# A Helical Minibinder Against a Glyoxalase-Family Protein

The starting design is a 92-residue minibinder that lays its first two helices across the target, with a third touching one edge of the site. The target is an Actinomycetota protein of the glyoxalase/bleomycin resistance protein/dioxygenase superfamily.

Target sequence: MENEDLFTCIDHVAYACPDADEAAKFYIETFGWHEIHREENPEQGILEIMMAPAAELTPDMTQVQMISPISETSTTAKWLEQHNGRAGLHHMAWRVDDIDAVSATLRERGVRLLYDEPKIGTGGNRINFMHPKSGRGVLIELTQYPKNA

Starting binder: GIDEVLFELAKYANPSQMLHIGQSYLDYEETGDARKFYRSVVDYLEGLDEKDQGTYMAIYILRKEYKKEKGEEIEVSEETEEAVKEAVEAEQ

Here is the predicted structure of the unmutated complex.
């Protein structure tokens, strides 16, 4: 798999902030973005709001994932504490059609992946993470959507 | 080193925790401050409301590697010490 396109799109850019509701409202009112989905995740203690630049999603449309804590002990609350309460870009997810094949190619190119085998993430997606050193200052998630039902 | 410890942590920490650990690694890569990396990640994990066996194994790994590299111990609460011992025994 030489010089083949490995990634289909940027699936999302994660934006961690103190108040995802407020951030989403600002994006809607100021930039005309649309809220696609929102969900509380009690296990992680977060509110997650998926935002898109158009009301109707196309298959490869990148979303902004806004994440804020609903618990002071959440992963996101701890991240914000380390960043003096400032909102910021947390990570990117790159979408792939075949995470096993892409992973093999990336490993051949010297990219280190944190999991030997993909794990199941939110929504049943198969995911992996690049070692932070390979992401050149950005945390990169690889995500493969489940095959159709 | 810290590069390699991330792979061991990934065996036990859940994806959300690994994202936090990855952010801590990026801070370490910028500052070179290994003590801060180990201590801040242990503090983060110990401060979680919901901890499972994998969380305690991650704490164990971090403390073990820190002692190996720096010759010092990272202190945790007695409750955490007990939970770590139980997690390590369960892995055996």
């Amino acid at each position: 798999m030489e010089n083949e396109d490995l990634f289909t799109c940027i699936d999302h850019v994660a934006y961690a902030c103190p108040d995802a509701d407020e951030a989403a409202k600002f994006y809607i009112e100021t930039f005309g973005w649309h809220e696609i989905h929102r969900e509380e995740n009690p296990e992680q203690g977060i509110l997650e709001i998926m935002m898109a630049p158009a009301a109707e999603l196309t298959p490869d449309m990148t979303q902004v994932q806004m994440i804020s804590p609903i618990s002071e002990t959440s992963t996101t609350a701890k991240w914000l504490e380390q960043h003096n309460g400032r909102a910021g870009l947390h990570h990117m997810a790159w979408r792939v059609d075949d995470i096993d094949a892409v992973s093999a190619t990336l490993r051949e190119r010297g990219v280190r992946l944190l999991y030997d085998e993909p794990k199941i993430g939110t929504g049943g997606n198969r995911i992996n993470f690049m070692h932070p050193k390979s992401g050149r200052g950005v945390l990169i998630e690889l995500t493969q959507y489940p095959k159709n039902a | 080193g810290i590069d390699e410890v991330l792979f061991e942590l990934a065996k036990y920490a859940n994806p959300s925790q690994m994202l936090h650990i990855g952010q801590s690694y990026l801070d370490y890569e910028e500052t070179g401050d290994a003590r801060k990396f180990y201590r801040s990640v242990v503090d983060y994990l110990e401060g979680l409301d919901e901890k499972d066996q994998g969380t305690y194994m991650a704490i164990y790994i971090l403390r073990k590697e820190y002692k190996k590299e720096k010759g010092e111990e990272i202190e945790v609460s007695e409750e955490t010490e007990e939970a770590v011992k139980e997690a390590v025994e369960a892995e055996q």

Helix 1 meets the target around Arg112, Leu114 and His131. Helix 2 runs past target Phe129 and Leu139, with Trp79 on one side and Pro132 on the other. All complexes here are computer models, and the outcomes drawn from them are predictions, not measurements. Each round mutates the parent sequence, meaning the best binder design so far.

## The middle of helix 2

Binder Leu19 lies against target His91, Phe129 and Leu139, and His20 against Thr75 and Lys78. Binder Gly22 grazes Pro132 and Leu139, while Gln23 meets Trp79, His90 and Leu139. What does Leu19→Gln/His20→Phe/Gly22→Ala/Gln23→Asn do?

It is expected to enhance affinity, and the variant becomes the parent sequence. Gln19 trades target His91 for His90, Phe20 adds Gln82, Ala22 settles against Pro132 and Leu139, and Asn23 hydrogen-bonds to both the backbone and side chain of His90. A closer fit probably helps, though no single mutation can take the credit.

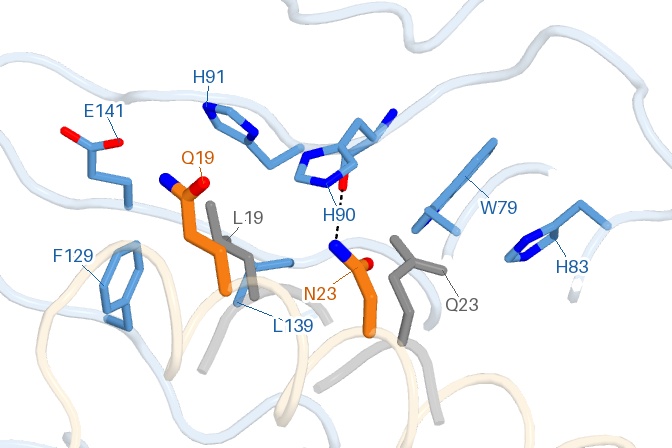
Leu19→Gln and Gln23→Asn near target Trp79, His90 and Phe129, with old side chains gray, new ones orange and target residues blue. Dashes in these pictures mark polar contacts in a single prediction; the text goes by what most predictions agree on, which may be fewer bonds.

## Around the target's Pro132

Binder Asp3 bonds to target His131 and Lys133, Leu6 touches Leu114, His131 and Pro132, Phe20 covers Thr75, Lys78 and Gln82, and Leu26 rests on Pro132 and the Gly137–Leu139 loop. How does Asp3→Pro/Leu6→Met/Phe20→His/Leu26→Phe fare?

By the model, it is far less likely to bind, and no reliable arrangement emerges. Proline has neither aspartate's charge nor a backbone NH, which may matter, but any of the four mutations could contribute.

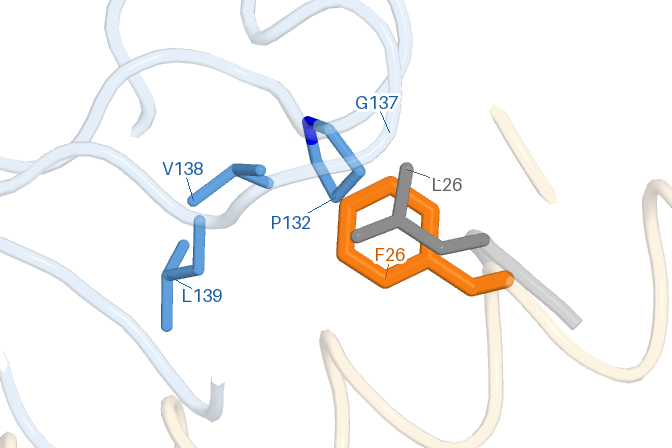
Leu26→Phe beside target Pro132, Gly137, Val138 and Leu139.

What about Glu4→Asp/Leu26→Tyr, which shortens the acid paired with target Arg112 and enlarges the residue on that loop?

This is expected to be a weaker binder. Asp4 keeps the salt bridge, and Tyr26 hydrogen-bonds to the target backbone at Pro132 and Val138. However, binder Asn23 loses its bonds to His90, and binder Asp27 its bond to His83. Accommodating the ring may nudge helix 2 away from those partners.

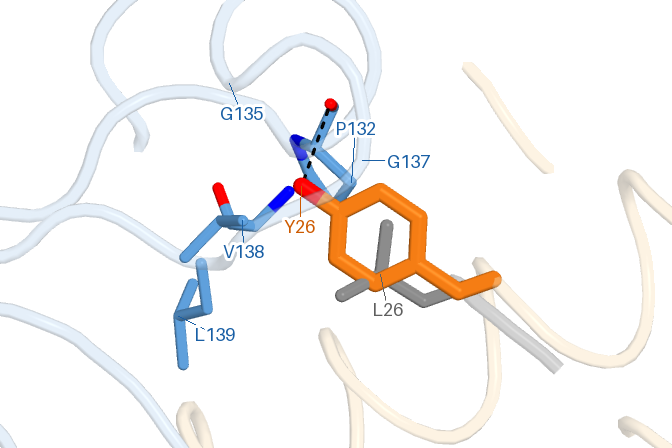
Leu26→Tyr beside target Pro132 and Val138.

Binder Leu6 and Tyr25 both lean on target His131 and Pro132. What follows from Leu6→Lys/Tyr25→Trp?

The pair is expected to reduce affinity sharply, and the binder cannot be placed with confidence. A charge in a nonpolar contact could be costly, as could a larger ring beside it.

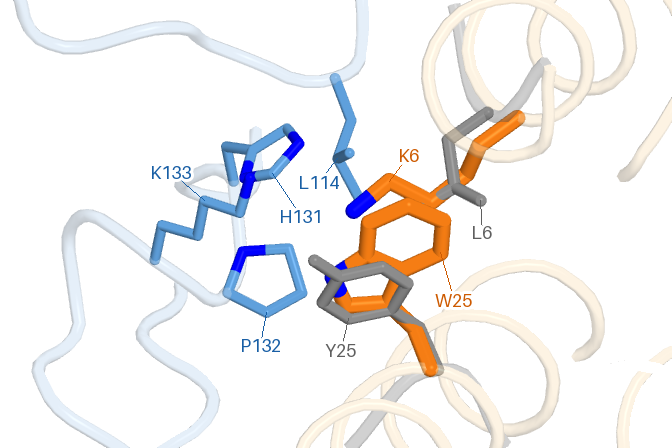
Leu6→Lys/Tyr25→Trp near target Leu114, His131, Pro132 and Lys133.

Suppose the binder's Asp3 and Tyr25, which share target His131 and Lys133, both get smaller. Where does Asp3→Ser/Tyr25→Leu lead?

The expected result is a much weaker binder. Ser3 only brushes target His131, and Leu25 hardly reaches His131 and Pro132. Losing a salt bridge and an aromatic surface together probably loosens this whole patch.

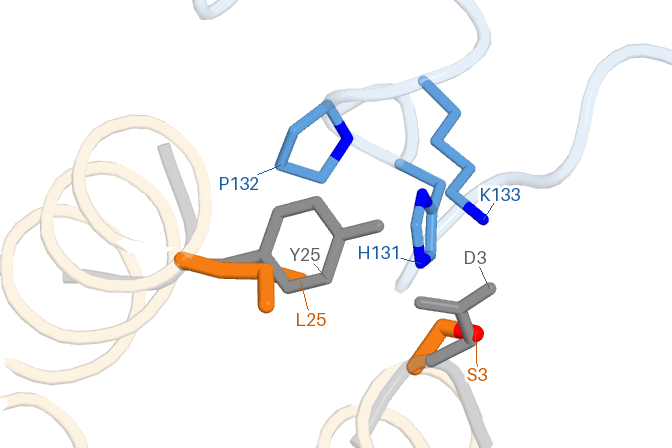
Asp3→Ser/Tyr25→Leu facing target His131, Pro132 and Lys133.

Binder Ala22 sits against target Pro132 and Leu139, and Asp27 hydrogen-bonds to target His83. Does Ala22→Ser/Asp27→Glu change anything?

Predicted affinity is about the same, so the parent sequence stays. Both new residues keep the old partners, suggesting room for these modest changes, although binder Asn23 loses its bond to the His90 backbone.

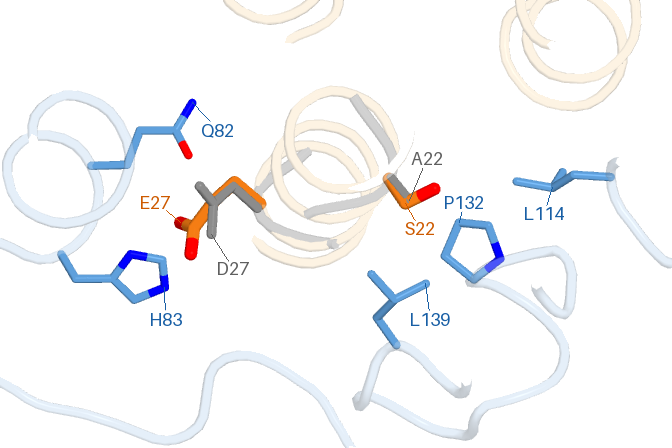
Ala22→Ser/Asp27→Glu with target His83, Pro132 and Leu139.

And Ala22→Arg alone, at that same spot on target Pro132 and Leu139?

The model makes binding far less likely. Arg22 reaches target Leu114 and Phe129 and hydrogen-bonds to the backbone of Met130 and Ile140, while binder Met18, Gln19 and Asn23 each give up a contact. Burying a long, charged side chain probably costs more than the new bonds repay.

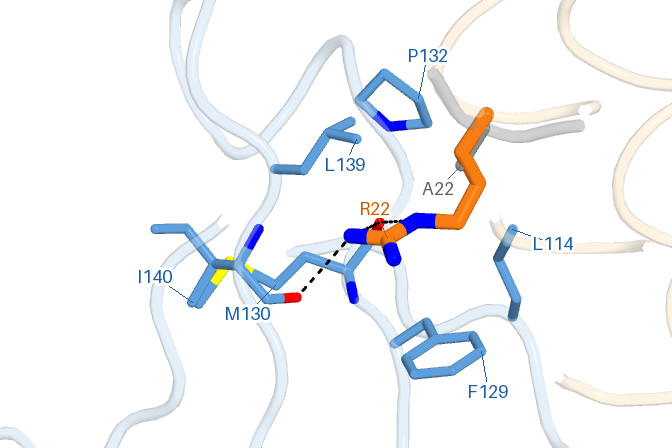
Ala22→Arg among target Phe129, Met130, Pro132, Leu139 and Ile140.

## The start of helix 2

Binder Ser16 touches and hydrogen-bonds to target Gln44, while binder Asp49 now has no lasting partner. What comes of Ser16→Tyr/Asp49→Lys?

A stronger binder is expected, and both mutations carry forward. Tyr16 lies on target Gln44 and Ile46, and the backbones of binder Ala13 and Asn14 gain hydrogen bonds to target Tyr115. Lys49 finds no regular partner, so the tyrosine is the more tempting explanation, but the charge reversal may also count.

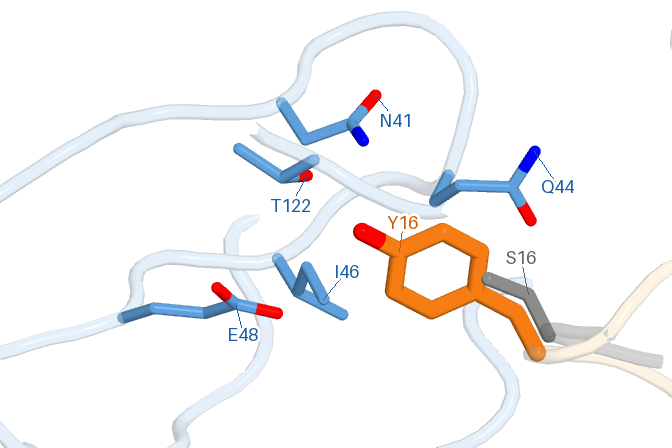
Ser16→Tyr near target Gln44, Ile46 and Glu48.

What happens when Tyr16→Gly removes the side chain resting on target Gln44 and Ile46?

This is expected to reduce affinity. Gly16 only skims target Gln44 and Thr75, and binder Asn14 loses its bond to Tyr115. Lost packing and glycine's flexibility are both plausible causes.

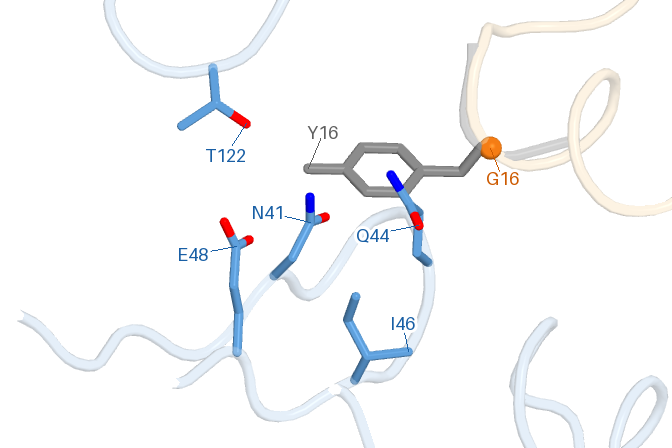
Tyr16→Gly near target Gln44 and Ile46.

How does Tyr16→Phe compare, offering the same two target residues a ring without the hydroxyl?

It too is expected to bind more weakly than the parent sequence. Phe16 keeps target Gln44 but loses Ile46, and both backbone bonds to target Tyr115 disappear. The hydroxyl seems to help seat the ring and the neighboring binder loop.

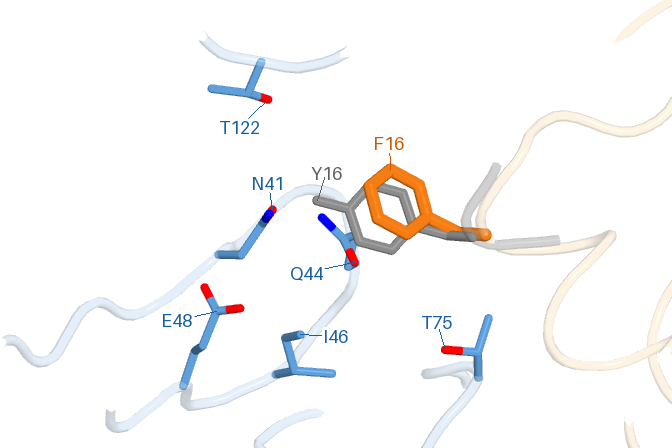
Tyr16→Phe near target Gln44, Ile46 and Glu48.

## Helix 1 and the flanks of helix 2

Binder Glu4 pairs with target Arg112, Met18 touches Leu114, Tyr115 and Phe129, Leu26 rests by Pro132, and Ser40 bonds to Gln82. What is the effect of Glu4→His/Met18→Gln/Leu26→Phe/Ser40→Ala?

Binding becomes much less likely, by the model, with no dependable complex to inspect. Phe26 has again appeared in a poor variant, though always alongside other mutations.

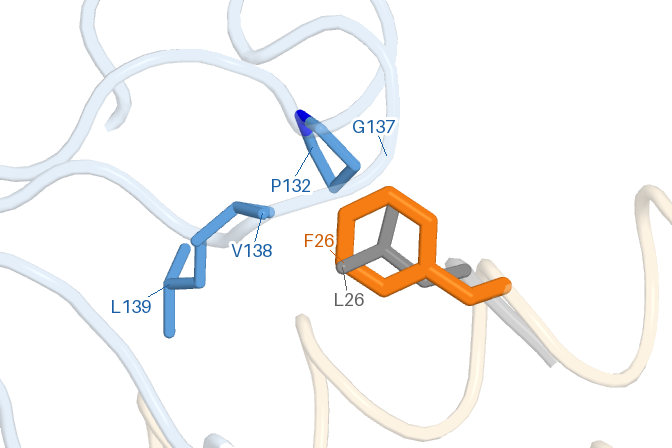
Leu26→Phe with target Pro132 and the Gly137–Leu139 loop.

Binder Asp27 hydrogen-bonds to target His83. What does the nonpolar replacement Asp27→Val bring?

It is expected to enhance affinity and joins the parent sequence. Val27 rests against target Gln82, and binder Ala10 regains Leu114. The old hydrogen bond may have been worth little once the cost of drawing a carboxylate out of water was paid.

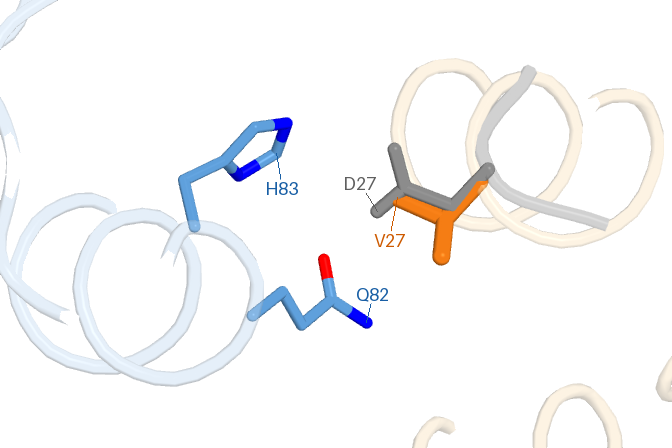
Asp27→Val beside target Gln82 and His83.

Binder Asp3 and Glu4 pair with target Lys133 and Arg112, Phe7 covers Arg112 through Leu114 and His131, and Tyr16 now also bonds to target Glu48. What should we make of Asp3→Tyr/Glu4→Arg/Phe7→Tyr/Tyr16→Phe?

The variant is expected to be a weaker binder. Tyr3 lies on target His131 and Lys133, and Tyr7 keeps most of the old contacts, but Arg4 has no stable partner. Both helix 1 salt bridges and the Glu48 bond are gone, which may outweigh a new bridge from binder Glu29 to Lys133.

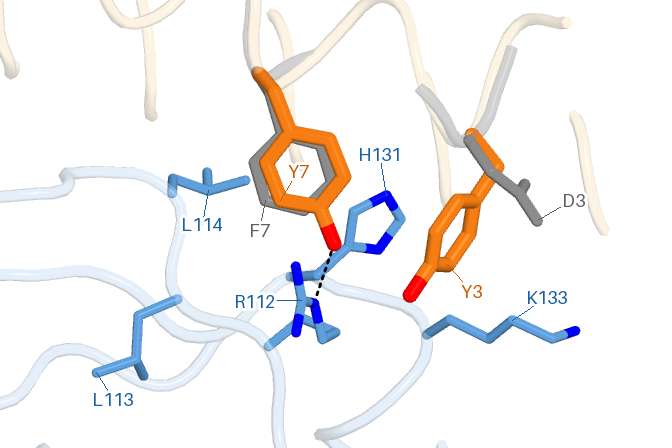
Asp3→Tyr and Phe7→Tyr with target Arg112, Leu114, His131 and Lys133.

Binder Glu4 holds target Arg112, the Ala13 backbone bonds to Tyr115, and Tyr25 and Leu26 flank target Pro132. How does Glu4→Ile/Ala13→Tyr/Tyr25→Phe/Leu26→Gly turn out?

A large drop in affinity is expected, and the binder's position becomes uncertain. Removing the leucine side chain and the acid could each hurt, but their effects cannot be separated from the rest.

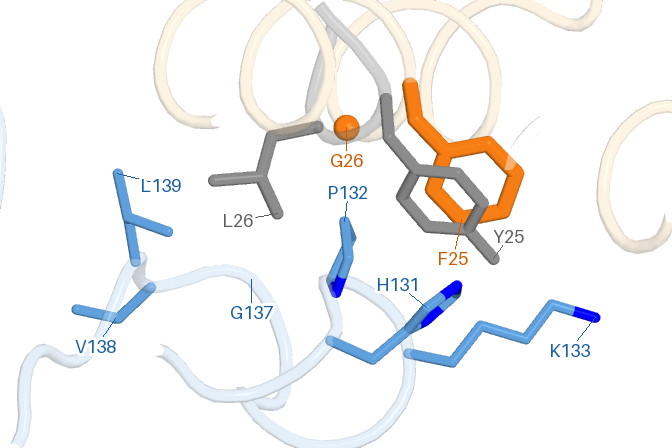
Tyr25→Phe and Leu26→Gly around target His131, Pro132 and Val138.

Binder Ala10 touches target Leu114 and Tyr115, and Tyr44, on helix 3, touches target Thr75. What does Ala10→Gln/Tyr44→Leu do?

By the model, this design is more likely to bind, and it becomes the parent sequence. Gln10 hydrogen-bonds to the backbone and side chain of target Asp116. Leu44 meets target Thr75 and Lys78, and binder Phe20 gains Trp79. The polar bonds, the added packing or both may be responsible.

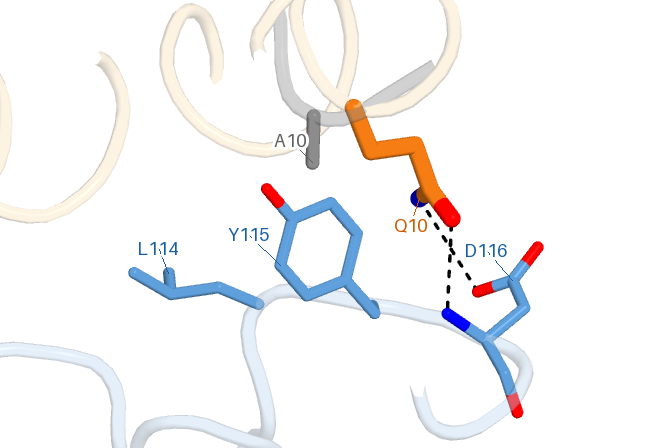
Ala10→Gln beside target Leu114, Tyr115 and Asp116.

Binder Asp3 and Glu4 still bridge to target Lys133 and Arg112, while Asn23 and Ser24 bond to target His90 and Gln82. What about Asp3→Leu/Glu4→Met/Asn23→Val/Ser24→Pro?

This is expected to be a far weaker binder, and it yields no trustworthy complex. None of the new side chains can make those polar interactions, and proline may also distort helix 2.

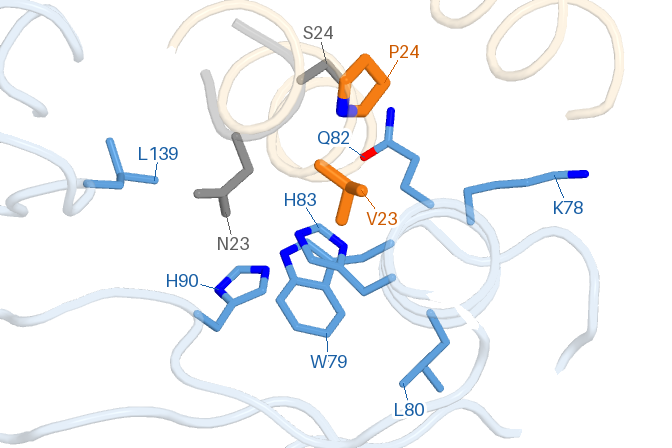
Asn23→Val and Ser24→Pro, overlaid on the parent's pose, near target Trp79, Gln82 and His90.

With binder Ala13 bonded through its backbone to target Tyr115, and Leu26 on the target's Gly137–Leu139 loop, where does Ala13→Leu/Leu26→Tyr lead?

It is expected to reduce affinity greatly. Neither new residue stays in contact with the target, and binder Phe7, Met18 and Asn23 each lose an interaction. Extra bulk at either position may unseat the binder.

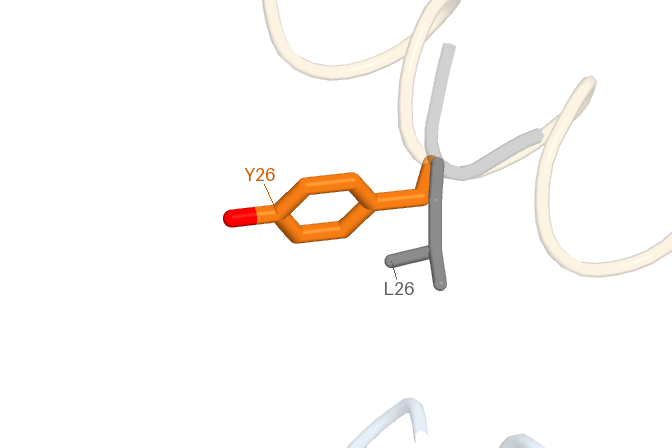
Leu26→Tyr, with the parent overlaid on the new pose and no target residue near enough to draw.

## Along the target's Trp79 helix

Binder Phe20 now spans target Thr75, Lys78, Trp79 and Gln82. What happens when Phe20→His restores the starting residue?

The model rates it less likely to bind. His20 keeps only target Thr75 and Lys78, suggesting that the larger, less polar phenyl ring covers this surface better.

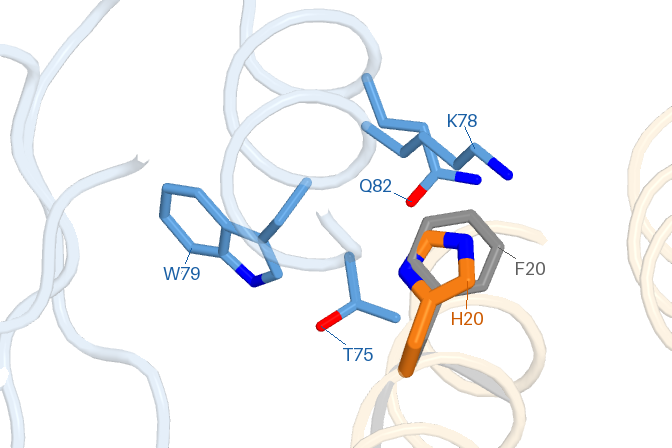
Phe20→His against target Thr75, Lys78, Trp79 and Gln82.

## The whole interface

The best design carries Ala10→Gln/Ser16→Tyr/Leu19→Gln/His20→Phe/Gly22→Ala/Gln23→Asn/Asp27→Val/Tyr44→Leu/Asp49→Lys. Its interface is modeled with confidence, and it is expected to be a far stronger binder than the starting design.

Final binder: GIDEVLFELQKYANPYQMQFIANSYLVYEETGDARKFYRSVVDLLEGLKEKDQGTYMAIYILRKEYKKEKGEEIEVSEETEEAVKEAVEAEQ

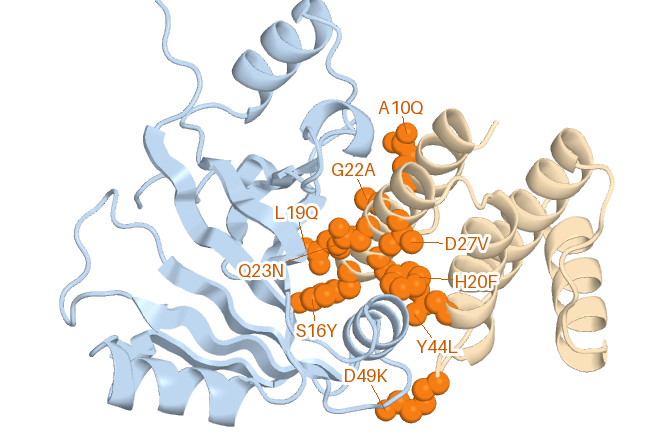
The final complex, with the target pale blue, the binder pale orange and side chains that differ from the start as orange spheres.

What does this target want? The predictions favor a helix 2 with tyrosine at binder position 16, against target Gln44 and Ile46, and phenylalanine at 20, along the Trp79 helix. They also prefer valine to aspartate at 27. Single mutations support all three choices, as well as a small residue over arginine at 22, facing target Pro132 and Leu139.

The other preferences rest on grouped mutations and are less certain. On the binder, they are Gln19 and Asn23 facing His90, nonpolar Met18 by Phe129, and Leu6, Tyr25 and Leu26 around Pro132. Helix 1 does best with acids at 3 and 4 for target Lys133 and Arg112, alongside its own Phe7 and a Gln10 that reaches target Asp116.

The predictions argue against a long, charged side chain at 22 and, more tentatively, against rings at 26 or removing the helix 1 acids. They favor new hydrogen bonds that leave the neighboring contacts largely in place.